The target is the bacterial protein GrpE.

Target sequence: MKKEKKHVEERKELVEEITIPVETQDIASLLEEKTRLADEYLEHLRRVTAEFKNYKKRQARILVENRQLSNEMLIRELIPVLDNFERAMDKANMSSLESFFEGVSLIKSQLDDILKKQGLTKMQTIGVPFNPVLHEALMHVPSEQYLEDVIVEDIHGGYMLFDKVIKHAQVIVSKGKISEERKVKSEK

Starting minibinder sequence: PSYLEELKQFLERAKDVKSKLENLKSQYDPDEYVENIENLNEMISQMQSAIDMLNEMIAVEEALQ

Here is the predicted structure of the unmutated complex.
């Protein structure tokens, strides 16, 4: 009984070695090679996918930046029109052409509204401390009303587009009061 | 509204501003109001330049669709 089982087991093993090693080795080698290639393709695909995602993110950022720059260029083109409206509304011209002034004023209000909706704002200047990031000082003058380094007059308005300065305000800045020492010297 | 729609609205309103400037100009004798007419002509020209820029910006955005 044990010998017959052992003989069958040995013959089964021999047949398996002759048949299975030749056929199984060819199929196992091919499967291993295809699996290795699939893993390499998967890794390459992951890398390409990540690169594409990064490219898309960069292109989206560039698009937003280009739109912001284009909007800024458009607004800069329109600032001289606002300056021309202010010139047309000069008080000296207004006294001789009331209906002209009224017409210009209505049209200016329309343009002001359009530009405000696009994020354009005019800087507040008079009574505000001078800030060289926002303002350009044309001159400094003594003032009884304003402390040293406070803006006393707005010569040409400044503009911001959202948080960005696109035109610096051109202003006159206070030197402060005339000193008592200087006043005493001039009396002497 | 989309950026393209905002640009088209801006263009329409810019054209309206230019048209109103042209209408105001037409109400005054250019020989009598030389300086006022010159100022209006300058504003009209500047508005046209902005309208041309808006048309280009819209063309760019339409190409992205």

All structures, and every gain, loss or preservation of binding, were computed rather than measured.

## Design 1: leucine at 36

The starting binder served as the template, the best design so far on which each edit was made. The first edit put leucine in place of Asn36, which rested against the target's Phe100 from the binder's second helix. As a result, predicted affinity fell sharply. No reliable bound structure emerged, so contacts could not explain why a hydrophobic residue fared poorly beside an aromatic ring.

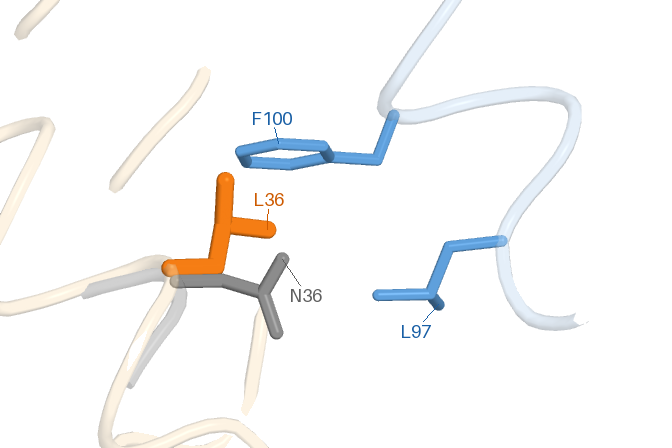
Leucine (orange) in place of Asn36 (gray), overlaid on the template's pose, with target Leu97 and Phe100 in blue. Each close-up shows one of several predicted models, with close polar atoms joined by dashes; the discussion ignores those that don't recur across predictions.

## Design 2: isoleucine at 21

Isoleucine went in place of Leu21, a first-helix residue touching the target's Phe85 and Ile107. This variant was predicted to be a weaker binder than the template. Its placement was uncertain, but isoleucine branches closer to the backbone and may have fitted this helical site less well.

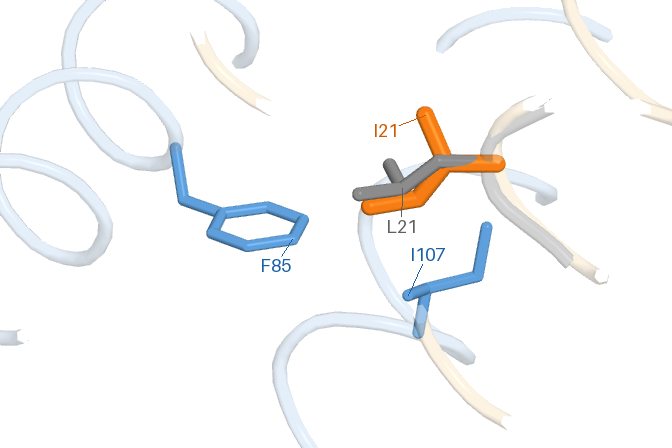
Isoleucine in place of Leu21, overlaid on the template's pose, with target Phe85 and Ile107.

## Design 3: leucine at 50

This design had leucine in place of Ala50, whose methyl group on the second helix met the target's Leu78. The mutant was expected to bind far less avidly than the template. It could not be positioned with confidence, perhaps because the helices lay too close here to admit a larger side chain.

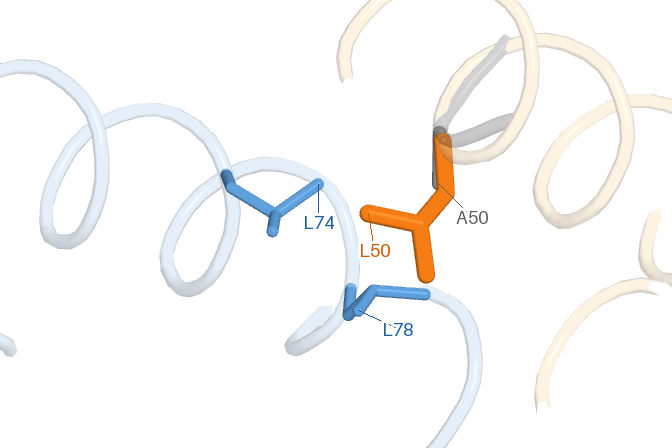
Leucine in place of Ala50, overlaid on the template's pose, with target Leu74 and Leu78.

## Design 4: asparagine at 28

Asparagine was put in place of Tyr28, a loop residue that lay against the target's Phe100 and hydrogen-bonded to its backbone and to Ser99. The prediction classed the edit as strongly affinity-reducing. No dependable complex resulted. Asparagine can form hydrogen bonds, but probably lacked the ring's reach and packing surface.

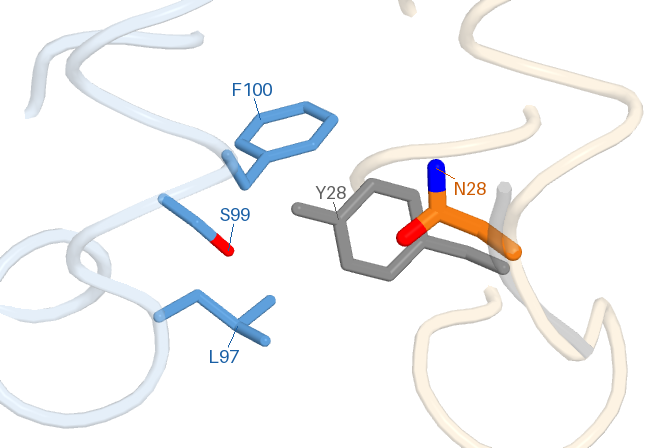
Asparagine in place of Tyr28, overlaid on the template's pose, with target Leu97, Ser99 and Phe100.

## Design 5: asparagine at 47

On the second helix, asparagine stood in place of Met47, which had contacted the target's Leu78 and Val81. The edit greatly weakened modelled binding. The bound arrangement was unresolved, though a short polar amide would likely be a poor partner for two hydrocarbon side chains.

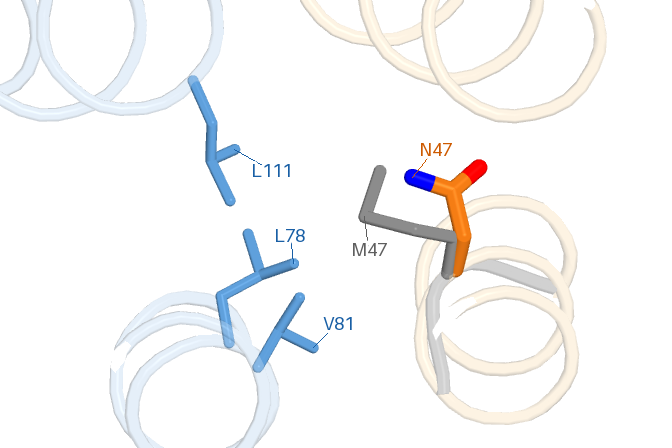
Asparagine in place of Met47, overlaid on the template's pose, with target Leu78, Val81 and Leu111.

## Design 6: leucine at 10

Leucine was tried in place of Phe10, which reached from the first helix into the target's cluster of Leu74, Leu78, Ile114 and Gln118. With this edit, computed affinity dropped steeply. There was no trustworthy structure to inspect, but the smaller leucine presumably could not fill the space the ring had occupied.

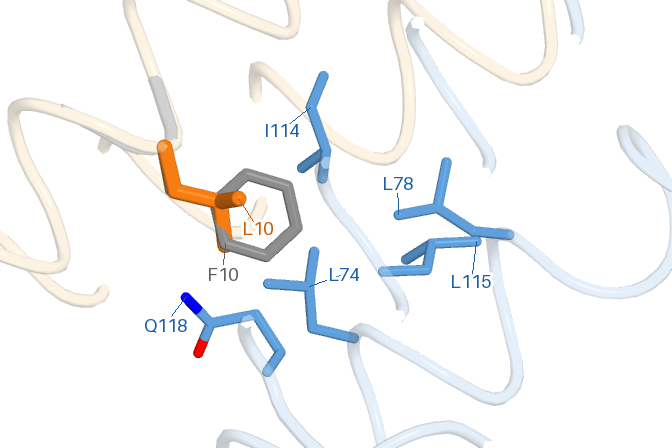
Leucine in place of Phe10, overlaid on the template's pose, with target Leu74, Leu78, Ile114 and Gln118.

## Design 7: alanine at 3

Alanine went in place of Tyr3, which lay along the target's Arg67 and Asn71 and hydrogen-bonded to the latter. Compared with the template, the variant was modelled as much the weaker binder. Its position on the target was unclear. Removing the ring and hydroxyl may have cost the start of the first helix an anchor.

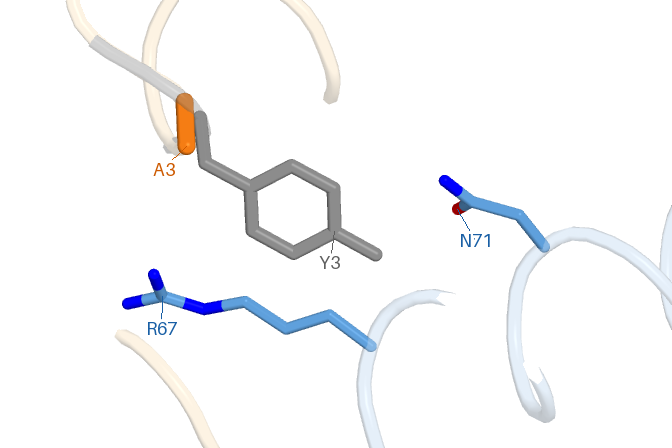
Alanine in place of Tyr3, overlaid on the template's pose, with target Arg67 and Asn71.

## Design 8: aspartate at 13

This edit put aspartate in place of Arg13, a first-helix residue that touched the target's Ile114 and sat near its Lys117. The mutant was expected to bind far more avidly, and it became the template. Asp13 kept the Ile114 contact. Exchanging a positive charge for a negative one probably relieved repulsion from Lys117, although no salt bridge appeared.

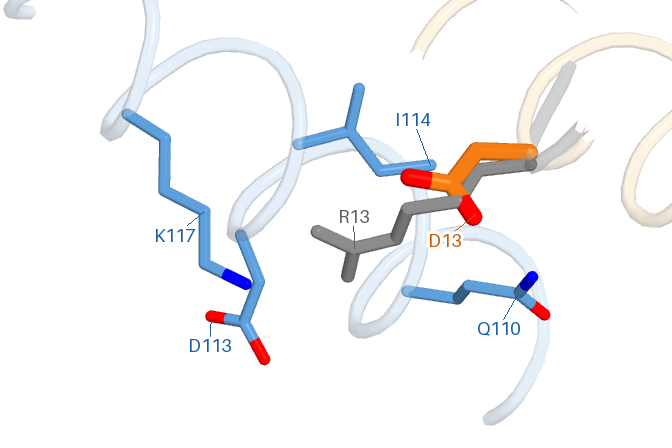
Aspartate in place of Arg13, with target Gln110, Asp113, Ile114 and Lys117.

## Design 9: methionine at 28

The template, now carrying Asp13, received methionine in place of Tyr28, the loop's link to the target's Ser99 and Phe100. This was computed to be a strongly affinity-reducing edit. No convincing pose was found. A flexible hydrophobic chain apparently could not replace a ring combined with a hydrogen-bonding hydroxyl.

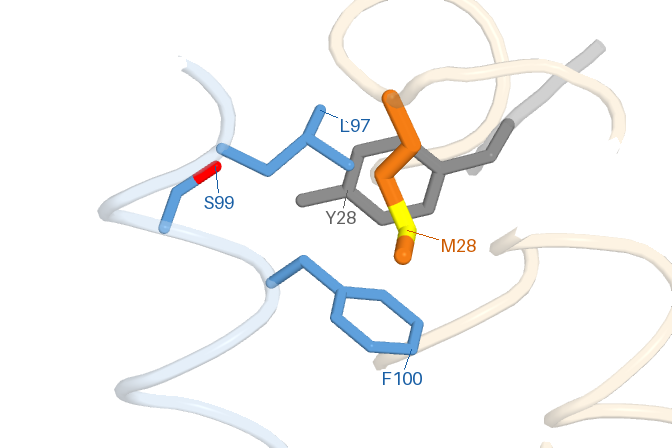
Methionine in place of Tyr28, overlaid on the template's pose, with target Leu97, Ser99 and Phe100.

## Design 10: isoleucine at 13

Isoleucine was placed in the first helix in place of Asp13, which touched the target's Ile114. The edit weakened predicted binding, so aspartate stayed. Ile13 contacted target Gln110 and Ile114, while binder Val17 gained target Ile107 and binder Met57 lost target Asn71. A negative charge near the target's Lys117 seemed to be worth more than extra packing.

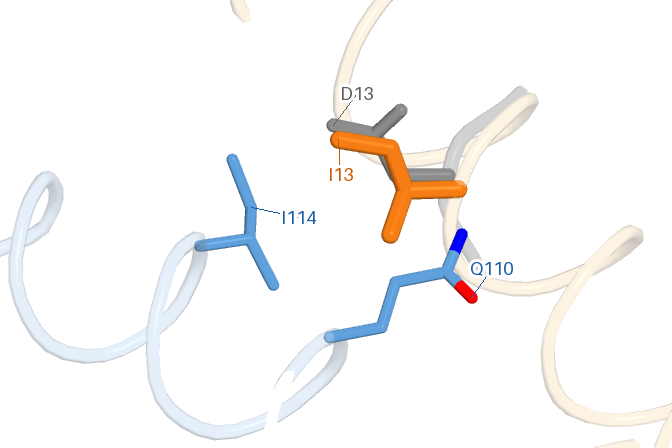
Isoleucine in place of Asp13, with target Gln110 and Ile114.

## Design 11: tyrosine at 36

Tyrosine went in place of Asn36, the second-helix neighbour of the target's Phe100. As a result, predicted affinity decreased greatly. Tyr36 reached target Leu97, Phe100 and Phe101, but the binder's Tyr28 lost its hydrogen bond to target Ser99. The added bulk may have disturbed the seating of the nearby loop, outweighing the new contacts.

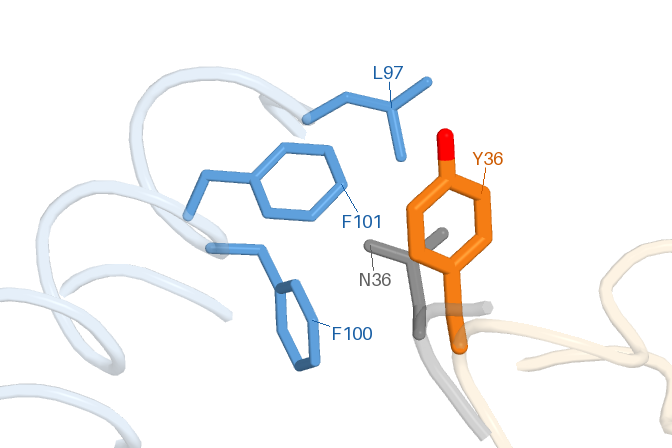
Tyrosine in place of Asn36, with the template overlaid on the new pose beside target Leu97, Phe100 and Phe101.

## Design 12: tryptophan at 36

This design carried tryptophan in place of Asn36, again beside the target's Phe100. Built from the same template, it was predicted to be by far the weaker binder. Its contacts could not be assigned reliably. Together with leucine and tyrosine, it suggested that this site suited a small polar residue.

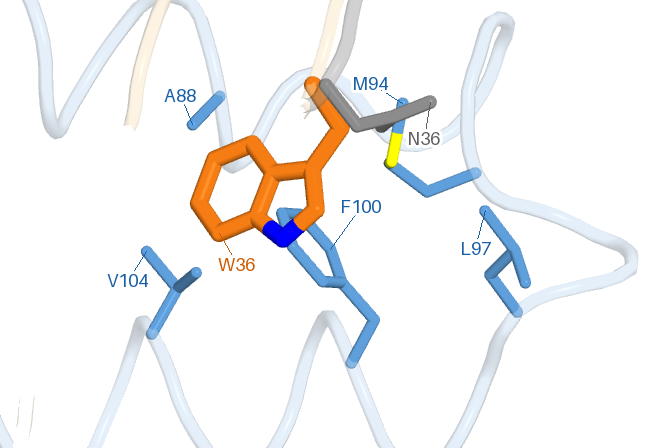
Tryptophan in place of Asn36, overlaid on the template's pose, with target Ala88, Met94, Leu97, Phe100 and Val104.

## Design 13: isoleucine at 39

Isoleucine was put in place of Asn39, which hydrogen-bonded from the second helix to the target's Arg87. The mutant was expected to bind more avidly and became the template, with Asp13 retained. Ile39 nestled against target Asn84, Arg87 and Ala88. Binder Glu35 gained packing and a salt bridge with target Lys91, while binder Met57 lost target Asn71. The broader packing and new charge pair plausibly outweighed the lost hydrogen bond.

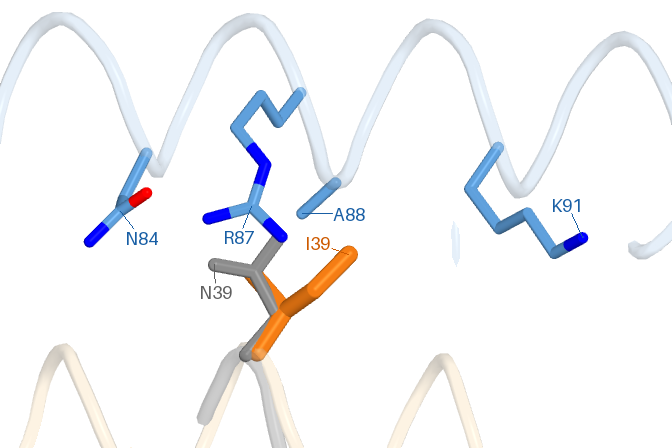
Isoleucine in place of Asn39, with target Asn84, Arg87, Ala88 and Lys91.

## Design 14: tyrosine at 35

Tyrosine stood in place of Glu35, the second-helix residue that leaned on and formed a salt bridge with the target's Lys91. The prediction classed the edit as roughly affinity-neutral, and it was not kept. Tyr35 made no lasting target contact, while binder Met43 gained target Val81. The salt bridge may therefore have contributed little, as is common for exposed charge pairs.

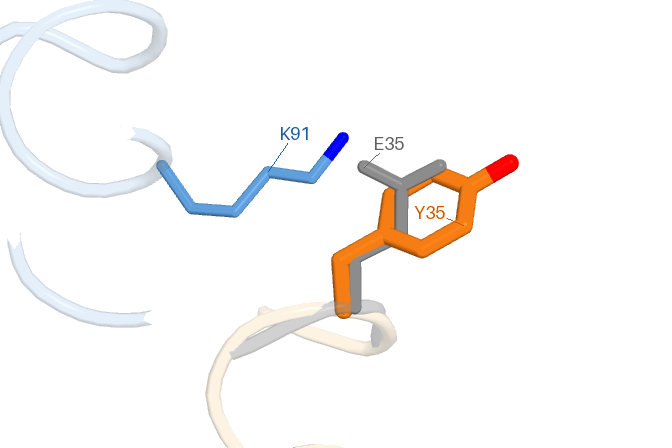
Tyrosine in place of Glu35, with target Lys91.

## Design 15: leucine at 47

Leucine was tried in place of Met47, which sat against the target's Leu78 and Val81. The edit left modelled binding about unchanged, and methionine stayed. Leu47 only grazed those residues, while binder Phe10 gained target Leu115. Given the asparagine result, hydrophobic character seemed to matter more here than exact shape.

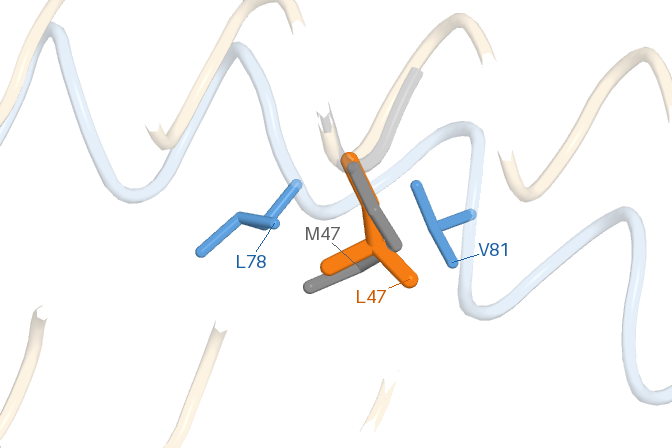
Leucine in place of Met47, with target Leu78 and Val81.

## Design 16: glutamate at 28

Glutamate went in place of Tyr28, which in this template touched the target's Leu97 and Phe100 and hydrogen-bonded to Ser99 and the Phe100 backbone. Computed affinity fell sharply as a result. Glu28 merely brushed Leu97, and binder Phe10, Leu24 and Ile39 lost contact with target Ile75, Ile107 and Arg87, respectively. As with asparagine and methionine, the likely cause was losing tyrosine's combination of packing and hydrogen bonding.

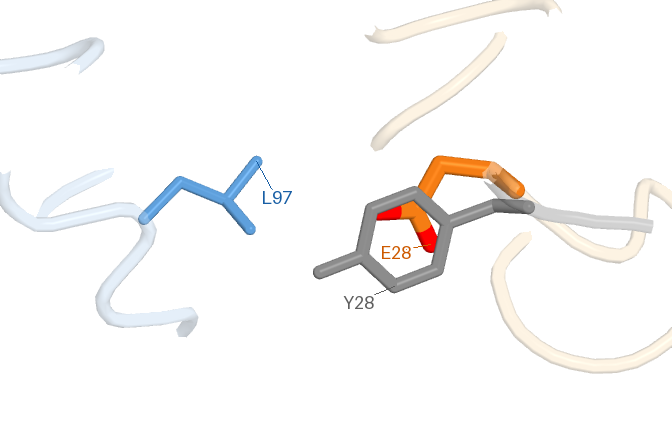
Glutamate in place of Tyr28, with the template overlaid on the new pose beside target Leu97.

## Design 17: leucine at 20

This design had leucine in place of Lys20, a first-helix residue that touched the target's Ile107 and hydrogen-bonded to its Gln110. The variant was predicted to be neither clearly stronger nor weaker than the template, and was not kept. Leu20 retained Ile107, but binder positions 16, 17 and 20 all lost their links to Gln110, while binder Phe10 gained target Leu115. Those links may have been minor, or offset by packing.

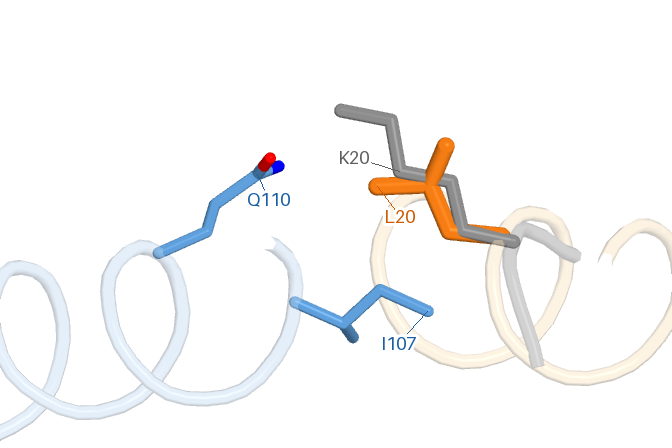
Leucine in place of Lys20, with target Ile107 and Gln110.

## What the predictions favored

The best design carried aspartate in place of Arg13 and isoleucine in place of Asn39. It was predicted to bind far better than the starting binder, with a confidently modelled interface.

Best sequence: PSYLEELKQFLEDAKDVKSKLENLKSQYDPDEYVENIEILNEMISQMQSAIDMLNEMIAVEEALQ

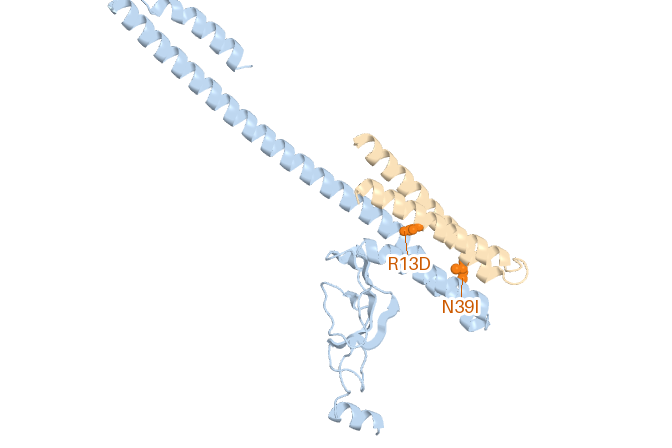
The whole complex, with GrpE pale blue, the binder pale orange, and the binder's Asp13 and Ile39 side chains as orange spheres.

The predictions favored a binder with aromatic anchors spread along GrpE: Tyr3 against the target's Arg67 and Asn71, Phe10 among its Leu74, Leu78 and Ile114, and Tyr28 at its Ser99 and Phe100. Between these, they favored well-fitted hydrophobic residues on the binder: leucine at 21, isoleucine at 39, methionine or leucine at 47, and a small alanine at 50. Binder position 13 did best with a negative charge near the target's Lys117, and position 36 with a compact polar asparagine. Positions 20 and 35 each tolerated the one replacement tried.

The predictions argued against replacing the binder's aromatic anchors, putting a positive charge at 13, moving the side-chain branch at 21, making 47 polar, or placing larger hydrophobic residues at 36 or 50. Extra contacts alone did not ensure better predicted binding, and each side chain appeared to need the size and charge that suited its own patch of the target.